Interviewer: The target is a DUF4258 domain-containing protein from the FCB group: MQNRLKLRRHAHERRFKRDIRRDEIREVLENGEVIEERPEATPFPKYTMLGWTRYGSRPLHVVAADDEEKDVTYVLTVYEPDPDLWTDDFREKRD

The starting nanobody, numbered sequentially along its chain, is: QVQLVESGGGLVQAGDSLRLSCAASGRNFEYLTMGWFRQAPGKERERVASIRPRSGSTDYADSVKGRFTISRDNAKRTLYLQMNTLKPEDTAVYYCAAKLIGLDYYWGQGTQVTVSS

The predicted pose of the binder on its target:
């Protein structure tokens, strides 16, 4: 099976520092919810997915871009959203 | 997780038409690459048709071009395969499949299509 989920350098560095596993990123992409889109982004449309890992105790945001032609998803960044900056459901930034 | 349920299979005569449906449950339907695959007895599963989520681009196996049409209805969360001018060699179990870009397919249970001479 080819690896069609590719972490950009910044996402790779952040996931190690924040103890975010590759399988957690895959779980968010497979089961999460799109909470923000930038369909006009170049070179590929971007989106942010919210998902929950560690048995529902850990929210993650995965920012990704899709190359439909190559069937590749680029993970641009990943982070656990700060509850001081995001609403209680982590779908929107606080005012 | 996406769950896929196929319907519309059956026994038909060569030359007939048949429409397969695949009801999808779960999130992000409009972001899924979806497709139909088939497997005849003693043969490997082969792609019949696929449709990409954003561009809507379709792709067909050479053996079905001009006869089969894949489509999707985001409001009904349903994928379709319209099969016209059926031939005995189209006999197979037909599977609905879906995935997000860069990830692996989820599969339905399959629906039997049998085309008699």
């Amino acid at each position: 099976m080819q690896n069609r989920l590719k972490l950009r350098r910044h996402a790779h560095e952040r996931r190690f520092k924040r103890d975010i596993r590759r399988d957690e990123i895959r779980e968010v992409l497979e089961n999460g919810e799109v909470i923000e889109e930038r369909p006009e982004a170049t070179p590929f449309p971007k989106y942010t997915m919210l998902g929950w890992t560690r048995y529902g105790s850990r929210p993650l945001h995965v920012v990704a871009a899709d190359d439909e032609e190559k069937d590749v998803t680029y993970v641009l960044t990943v982070y656990e959203p700060d509850p001081d900056l995001w609403t209680d459901d982590f779908r929107e930034k606080r005012d | 997780q996406v769950q896929l349920v196929e319907s519309g299979g059956g026994l038909v005569q060569a030359g007939d038409s048949l429409r397969l449906s695949c009801a999808a449950s779960g999130r992000n339907f409009e972001y899924l690459t979806m497709g139909w695959f088939r497997q005849a007895p003693g043969k490997e599963r082969e792609r019949v048709a696929s449709i990409r989520p954003r561009s809507g681009s379709t792709d067909y196996a050479d053996s079905v071009k001009g006869r089969f049409t894949i489509s999707r209805d985001n409001a009904k969360r349903t994928l379709y395969l319209q099969m016209n001018t059926l031939k005995p060699e189209d006999t197979a179990v037909y599977y609905c499949a879906a995935k997000l870009i860069g990830l692996d397919y989820y599969w339905g249970q399959g629906t039997q299509v049998t085309v008699s001479s």

Designer: Every structure and change in binding here is a computational prediction, unconfirmed by measurement.

Interviewer: What does E30D/R52K/K99R do to the nanobody?

Designer: It is predicted to bind more tightly and becomes the template, the design to beat. In CDR2, Lys52 trades arginine's salt bridge with target Glu69 for one with Asp71. In CDR3, Arg99 keeps its own bridge to Asp71, despite lying near the target's positive Arg4. Binder position 30 makes no steady contact either way. Extra charge pairing at Asp71 may help, but other contacts shift too.

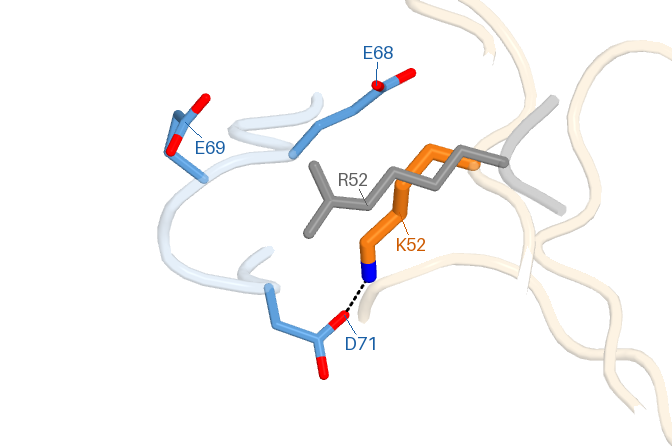
R52K beside target Glu68, Glu69 and Asp71, with the old side chain gray, the new one orange and the target blue. Each close-up shows one of several predicted models, with close polar atoms joined by dashes; the discussion ignores those that don't recur across predictions.

Interviewer: And Y31E/R54M/Y106W?

Designer: Predicted binding is much weaker, with no reliable pose. In the template, CDR1's Tyr31 rests against target Val34, Glu37 and Tyr47 and hydrogen-bonds to Glu37, which also pairs with binder Arg54. Adding a negative charge there while removing a positive one is plausibly costly. Binder Tyr106 has no steady contact to lose.

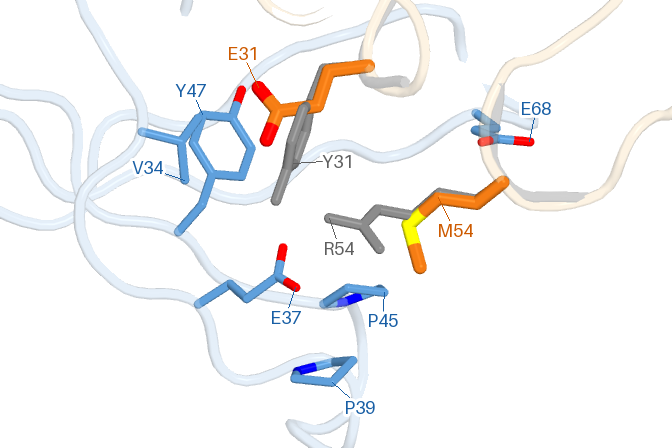
R54M and Y31E laid onto the template's pose, near target Val34, Glu37, Tyr47 and Glu68.

Interviewer: How about R54H/G102D/L103E?

Designer: This candidate is also expected to bind far more weakly, and it finds no dependable placement. Mostly neutral histidine is a poor substitute in Arg54's salt bridge. Binder Leu103 lies against target Arg26, Leu29 and Glu30, where a carboxylate may be unwelcome.

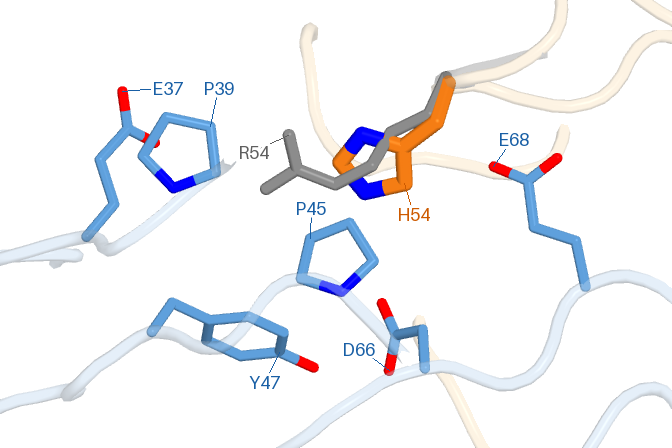
R54H laid onto the template's pose, near target Glu37, Pro45 and Glu68.

Interviewer: What happens with P53A/L100P/I101P?

Designer: It is predicted to bind much more tightly and becomes the new template. Binder Ala53 gains a backbone hydrogen bond to target Glu68, which proline, lacking an amide hydrogen, cannot donate. In CDR3, position 100 shifts from target Leu29 to Glu30, and Pro101 settles against Tyr47 and Thr73, leaving isoleucine's contacts around Asp66 and Asp71. Binder Lys52 swaps its salt bridge for a hydrogen bond to Glu68's backbone, and Tyr106 reaches target Glu30. The prolines may stiffen the loop in a useful shape, though no mutation can be credited alone.

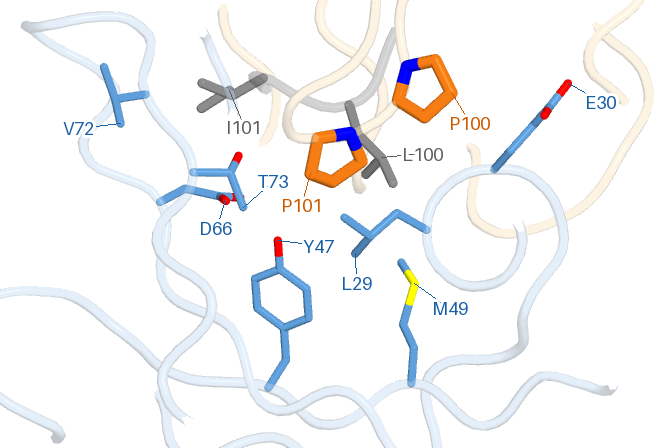
I101P and L100P beside target Leu29, Glu30, Tyr47 and Thr73.

Interviewer: What of Y31W/A53E/S55Q?

Designer: Modelled binding is much weaker. Binder Trp31 keeps tyrosine's packing but loses the hydrogen bond to target Glu37. Glu53 brings negative charge close to target Asp66 and Glu68, and Gln55 gives up serine's hydrogen bonds to Glu68. CDR2 seems to lose much of its hold.

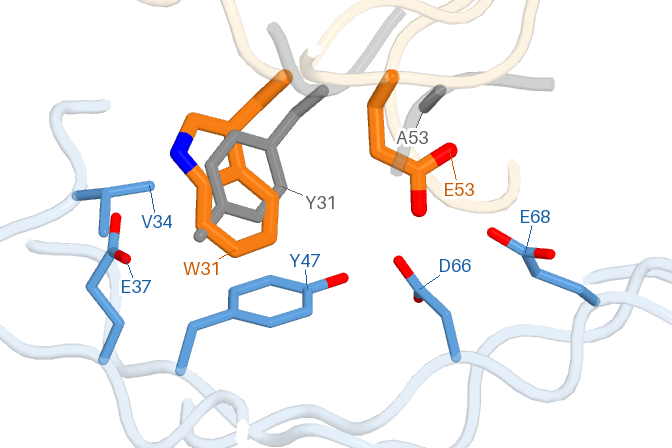
Y31W and A53E beside target Glu37, Tyr47, Asp66 and Glu68.

Interviewer: And D30S/Y31S/P100F?

Designer: The prediction is far weaker binding. Binder Ser31 only grazes target Val34, leaving Glu37 and Tyr47 without the ring. Phe100 still meets target Glu30, and binder position 30 stays uninvolved, so the missing tyrosine is the likeliest cause.

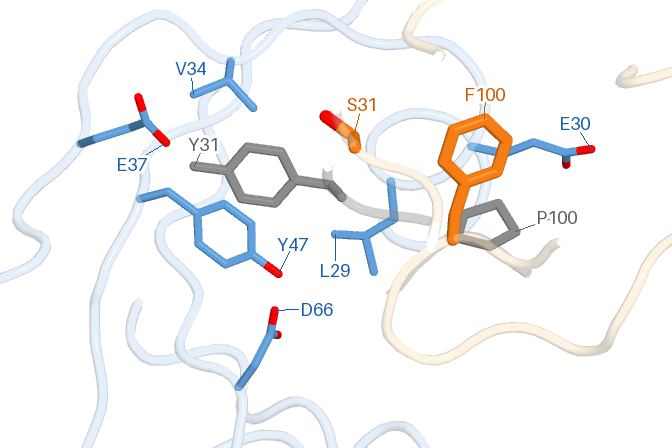
Y31S and P100F beside target Glu30, Val34, Glu37 and Tyr47.

Interviewer: How does K52H/R99D/D104F fare?

Designer: It is predicted to bind much more weakly, without a trustworthy pose. Binder Asp99 would turn a salt bridge with target Asp71 into repulsion, and His52 may not reach Glu68's backbone as lysine does. Binder Asp104 only brushes target Met1 in the template.

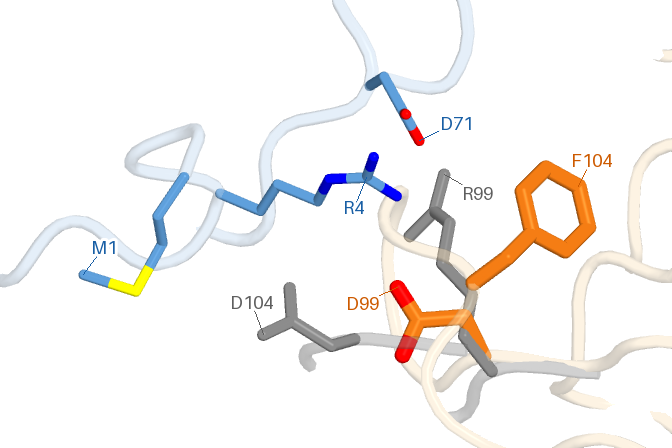
R99D and D104F laid onto the template's pose, near target Met1, Arg4 and Asp71.

Interviewer: What about G102S/L103I/Y106F in CDR3?

Designer: Computed binding is far weaker. Ser102 touches target Leu5 but loses glycine's backbone hydrogen bond to Thr73. Ile103 gains a backbone bond to target Arg4 but lets go of Leu29, and Phe106, lacking the hydroxyl, leaves target Glu30. Even conservative changes appear to unsettle this loop.

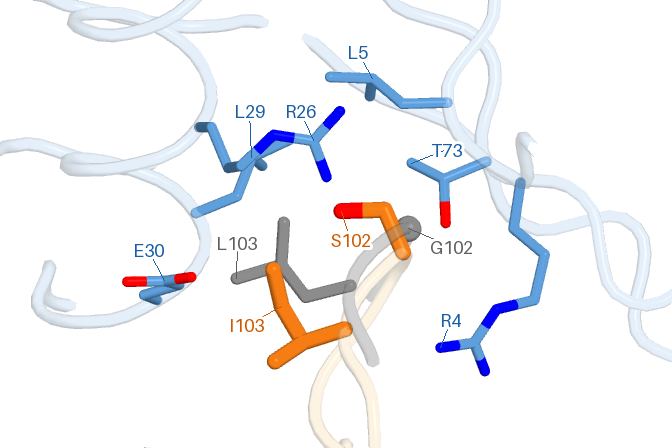
L103I and G102S beside target Arg4, Leu5, Leu29 and Thr73.

Interviewer: And N28Y/Y31I/G102W?

Designer: Much weaker binding is predicted, and no clear pose emerges. The template's Asn28 hydrogen-bonds to the backbone of target Gly32 and Val34, which bulky tyrosine is unlikely to mimic. Ile31 lacks the ring and hydroxyl, and Trp102 may crowd the close approach to target Thr73.

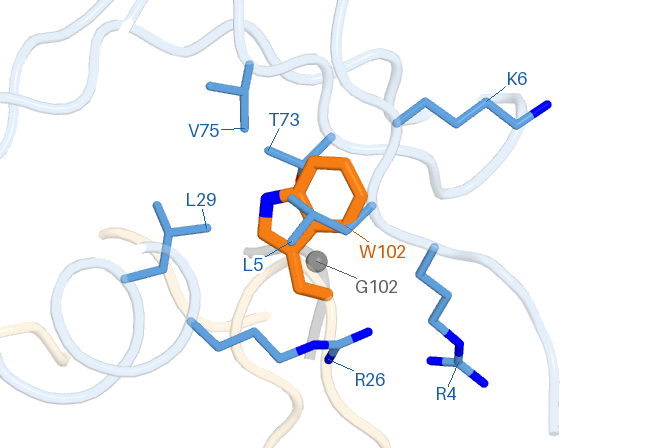
G102W laid onto the template's pose, near target Leu5, Leu29 and Thr73.

Interviewer: What does D30E/R99K/P101I do?

Designer: Restoring these starting residues is predicted to make it bind much more weakly. Binder Lys99 still pairs with target Asp71, and position 30 remains idle. Ile101 keeps target Tyr47 but exchanges Thr73 for Asp66, while binder Lys52 and Ser55 lose their hydrogen bonds to Glu68. Pro101 may therefore help seat CDR2.

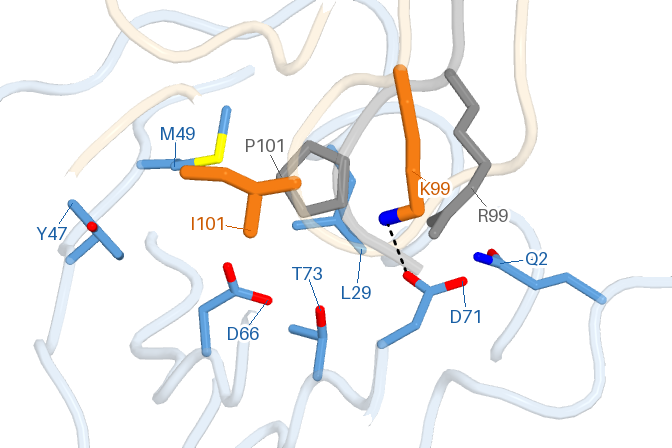
P101I and R99K beside target Tyr47, Asp66, Asp71 and Thr73.

Interviewer: And Y31G/R54F/P101I?

Designer: The model expects far weaker binding and cannot place it with confidence. Both binder side chains that engage target Glu37 are gone, as is the proline against Tyr47 and Thr73. Any of these losses could matter.

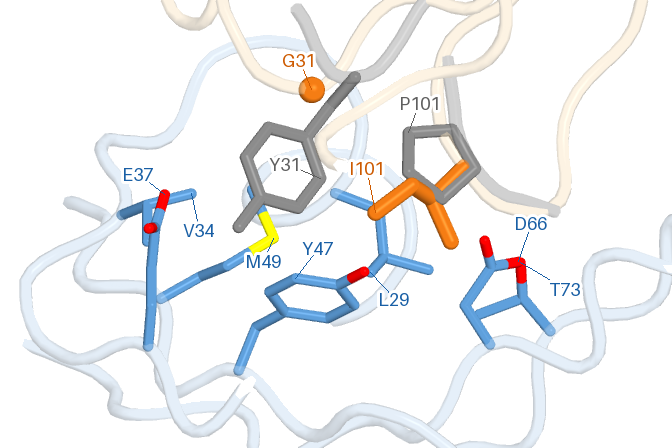
P101I and Y31G beside target Val34, Glu37, Tyr47 and Thr73.

Interviewer: How about R27T/Y31A/P101K?

Designer: It too is predicted to bind much more weakly, with an uncertain pose. The template's Arg27 lies against target Glu33 but also near the positive Arg91, so its loss is hard to judge. Ala31 and Lys101 remove the rings that meet target Tyr47.

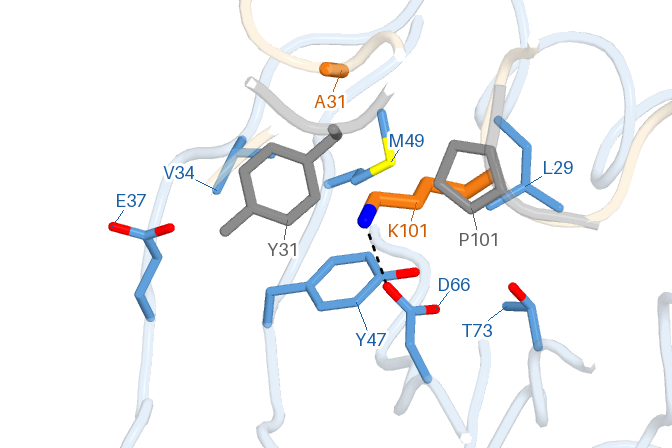
P101K and Y31A beside target Val34, Glu37, Tyr47 and Thr73.

Interviewer: What comes of R54N/S55K/G102D?

Designer: Predicted binding weakens sharply, and no pose is convincing. Binder Asn54 cannot form a salt bridge with target Glu37. Lys55 might suit target Glu68 by charge, but it replaces a short hydroxyl that already bonds there. Asp102 adds bulk and charge near target Thr73.

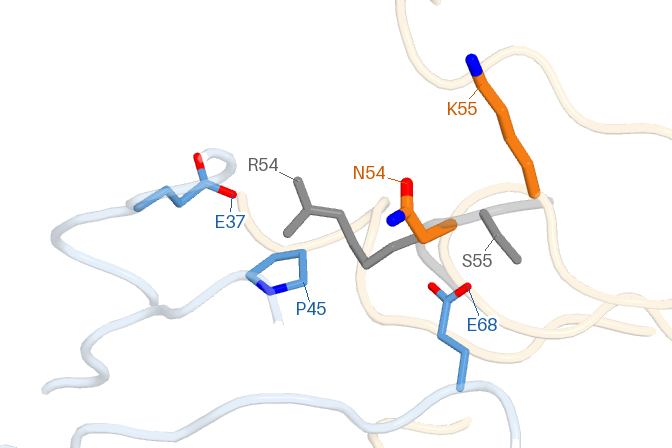
R54N and S55K beside target Glu37, Pro45 and Glu68.

Interviewer: And A53S/R54S/L103V?

Designer: This one is expected to bind far more weakly. Binder Ser53 and Ser54 still hydrogen-bond to target Glu68, but the bridge to Glu37 is gone, and the shorter Val103 misses target Leu29. Reach seems to matter at both 54 and 103.

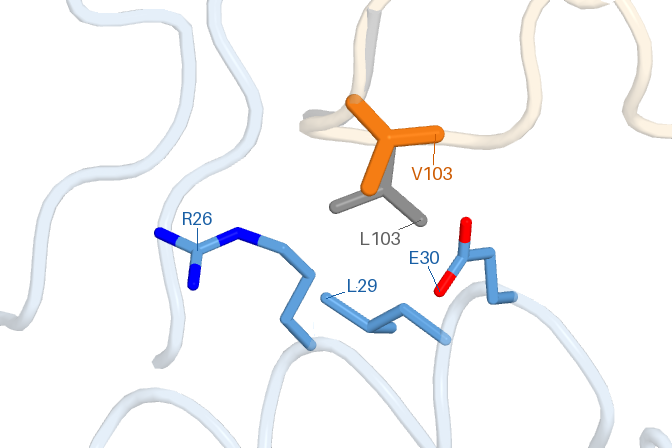
L103V beside target Arg26, Leu29 and Glu30.

Interviewer: What about Y31F/K52R/P101I?

Designer: Much weaker binding is the prediction. Binder Arg52 gains salt bridges with target Asp66, Glu68 and Asp71, yet the hydrogen bonds from positions 52 and 53 to Glu68 disappear. Phe31 loses target Tyr47 and the bond to Glu37, while Ile101 keeps proline's partners and adds Asp66. Extra charge pairs apparently do not compensate.

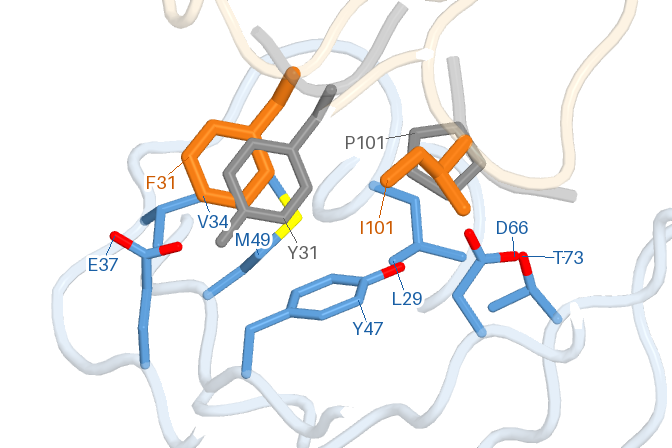
P101I and Y31F beside target Glu37, Tyr47, Asp66 and Thr73.

Interviewer: And K52Q/R54E/G102A?

Designer: It is modelled to bind much more weakly, with no settled pose. CDR2 loses positive charge and gains a negative one facing target Glu37 and Glu68, which probably repels. That obscures any cost of Ala102.

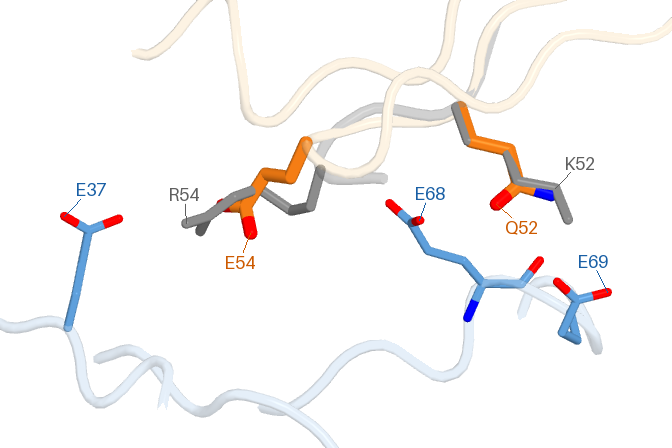
R54E and K52Q laid onto the template's pose, near target Glu37, Glu68 and Glu69.

Interviewer: What does R27S/K52R/G102L do?

Designer: Predicted binding is far weaker, and the placement is unreliable. Binder Ser27 would likely fall short of target Glu33, Arg52 keeps its charge but changes shape, and Leu102 may obstruct the backbone bond to target Thr73.

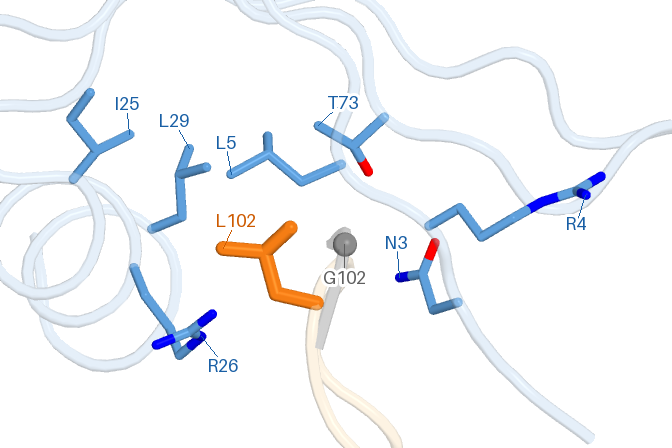
G102L beside target Leu5, Arg26, Leu29 and Thr73.

Interviewer: Which design comes out best?

Designer: The template carrying E30D/R52K/P53A/K99R/L100P/I101P. It is predicted to bind much more tightly than the start, with moderate confidence in the interface.

Its sequence is: QVQLVESGGGLVQAGDSLRLSCAASGRNFDYLTMGWFRQAPGKERERVASIKARSGSTDYADSVKGRFTISRDNAKRTLYLQMNTLKPEDTAVYYCAARPPGLDYYWGQGTQVTVSS

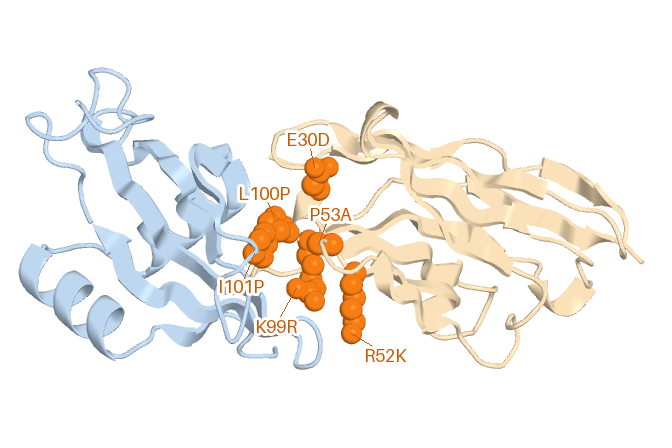
The final complex, with the target pale blue, the binder pale orange and side chains that differ from the start as orange spheres.

Interviewer: What does this target want from a binder?

Designer: Mutations came in groups, so each preference is an inference. In CDR1, the predictions favor Asn28 against the target's backbone and Tyr31, with both ring and hydroxyl, at target Val34, Glu37 and Tyr47. In CDR2, they favor a long, positive Arg54 for target Glu37, with Lys52 and the small Ala53 and Ser55 hydrogen-bonding to Glu68.

In CDR3, they favor a positive residue at 99 for target Asp71, prolines at 100 and 101, glycine at 102 beside target Thr73, leucine at 103 reaching target Leu29, and Tyr106's hydroxyl for target Glu30. They disfavor negative charge facing the target's acidic residues, any side chain at 102, and substitutes for the binder's Tyr31 or Arg54.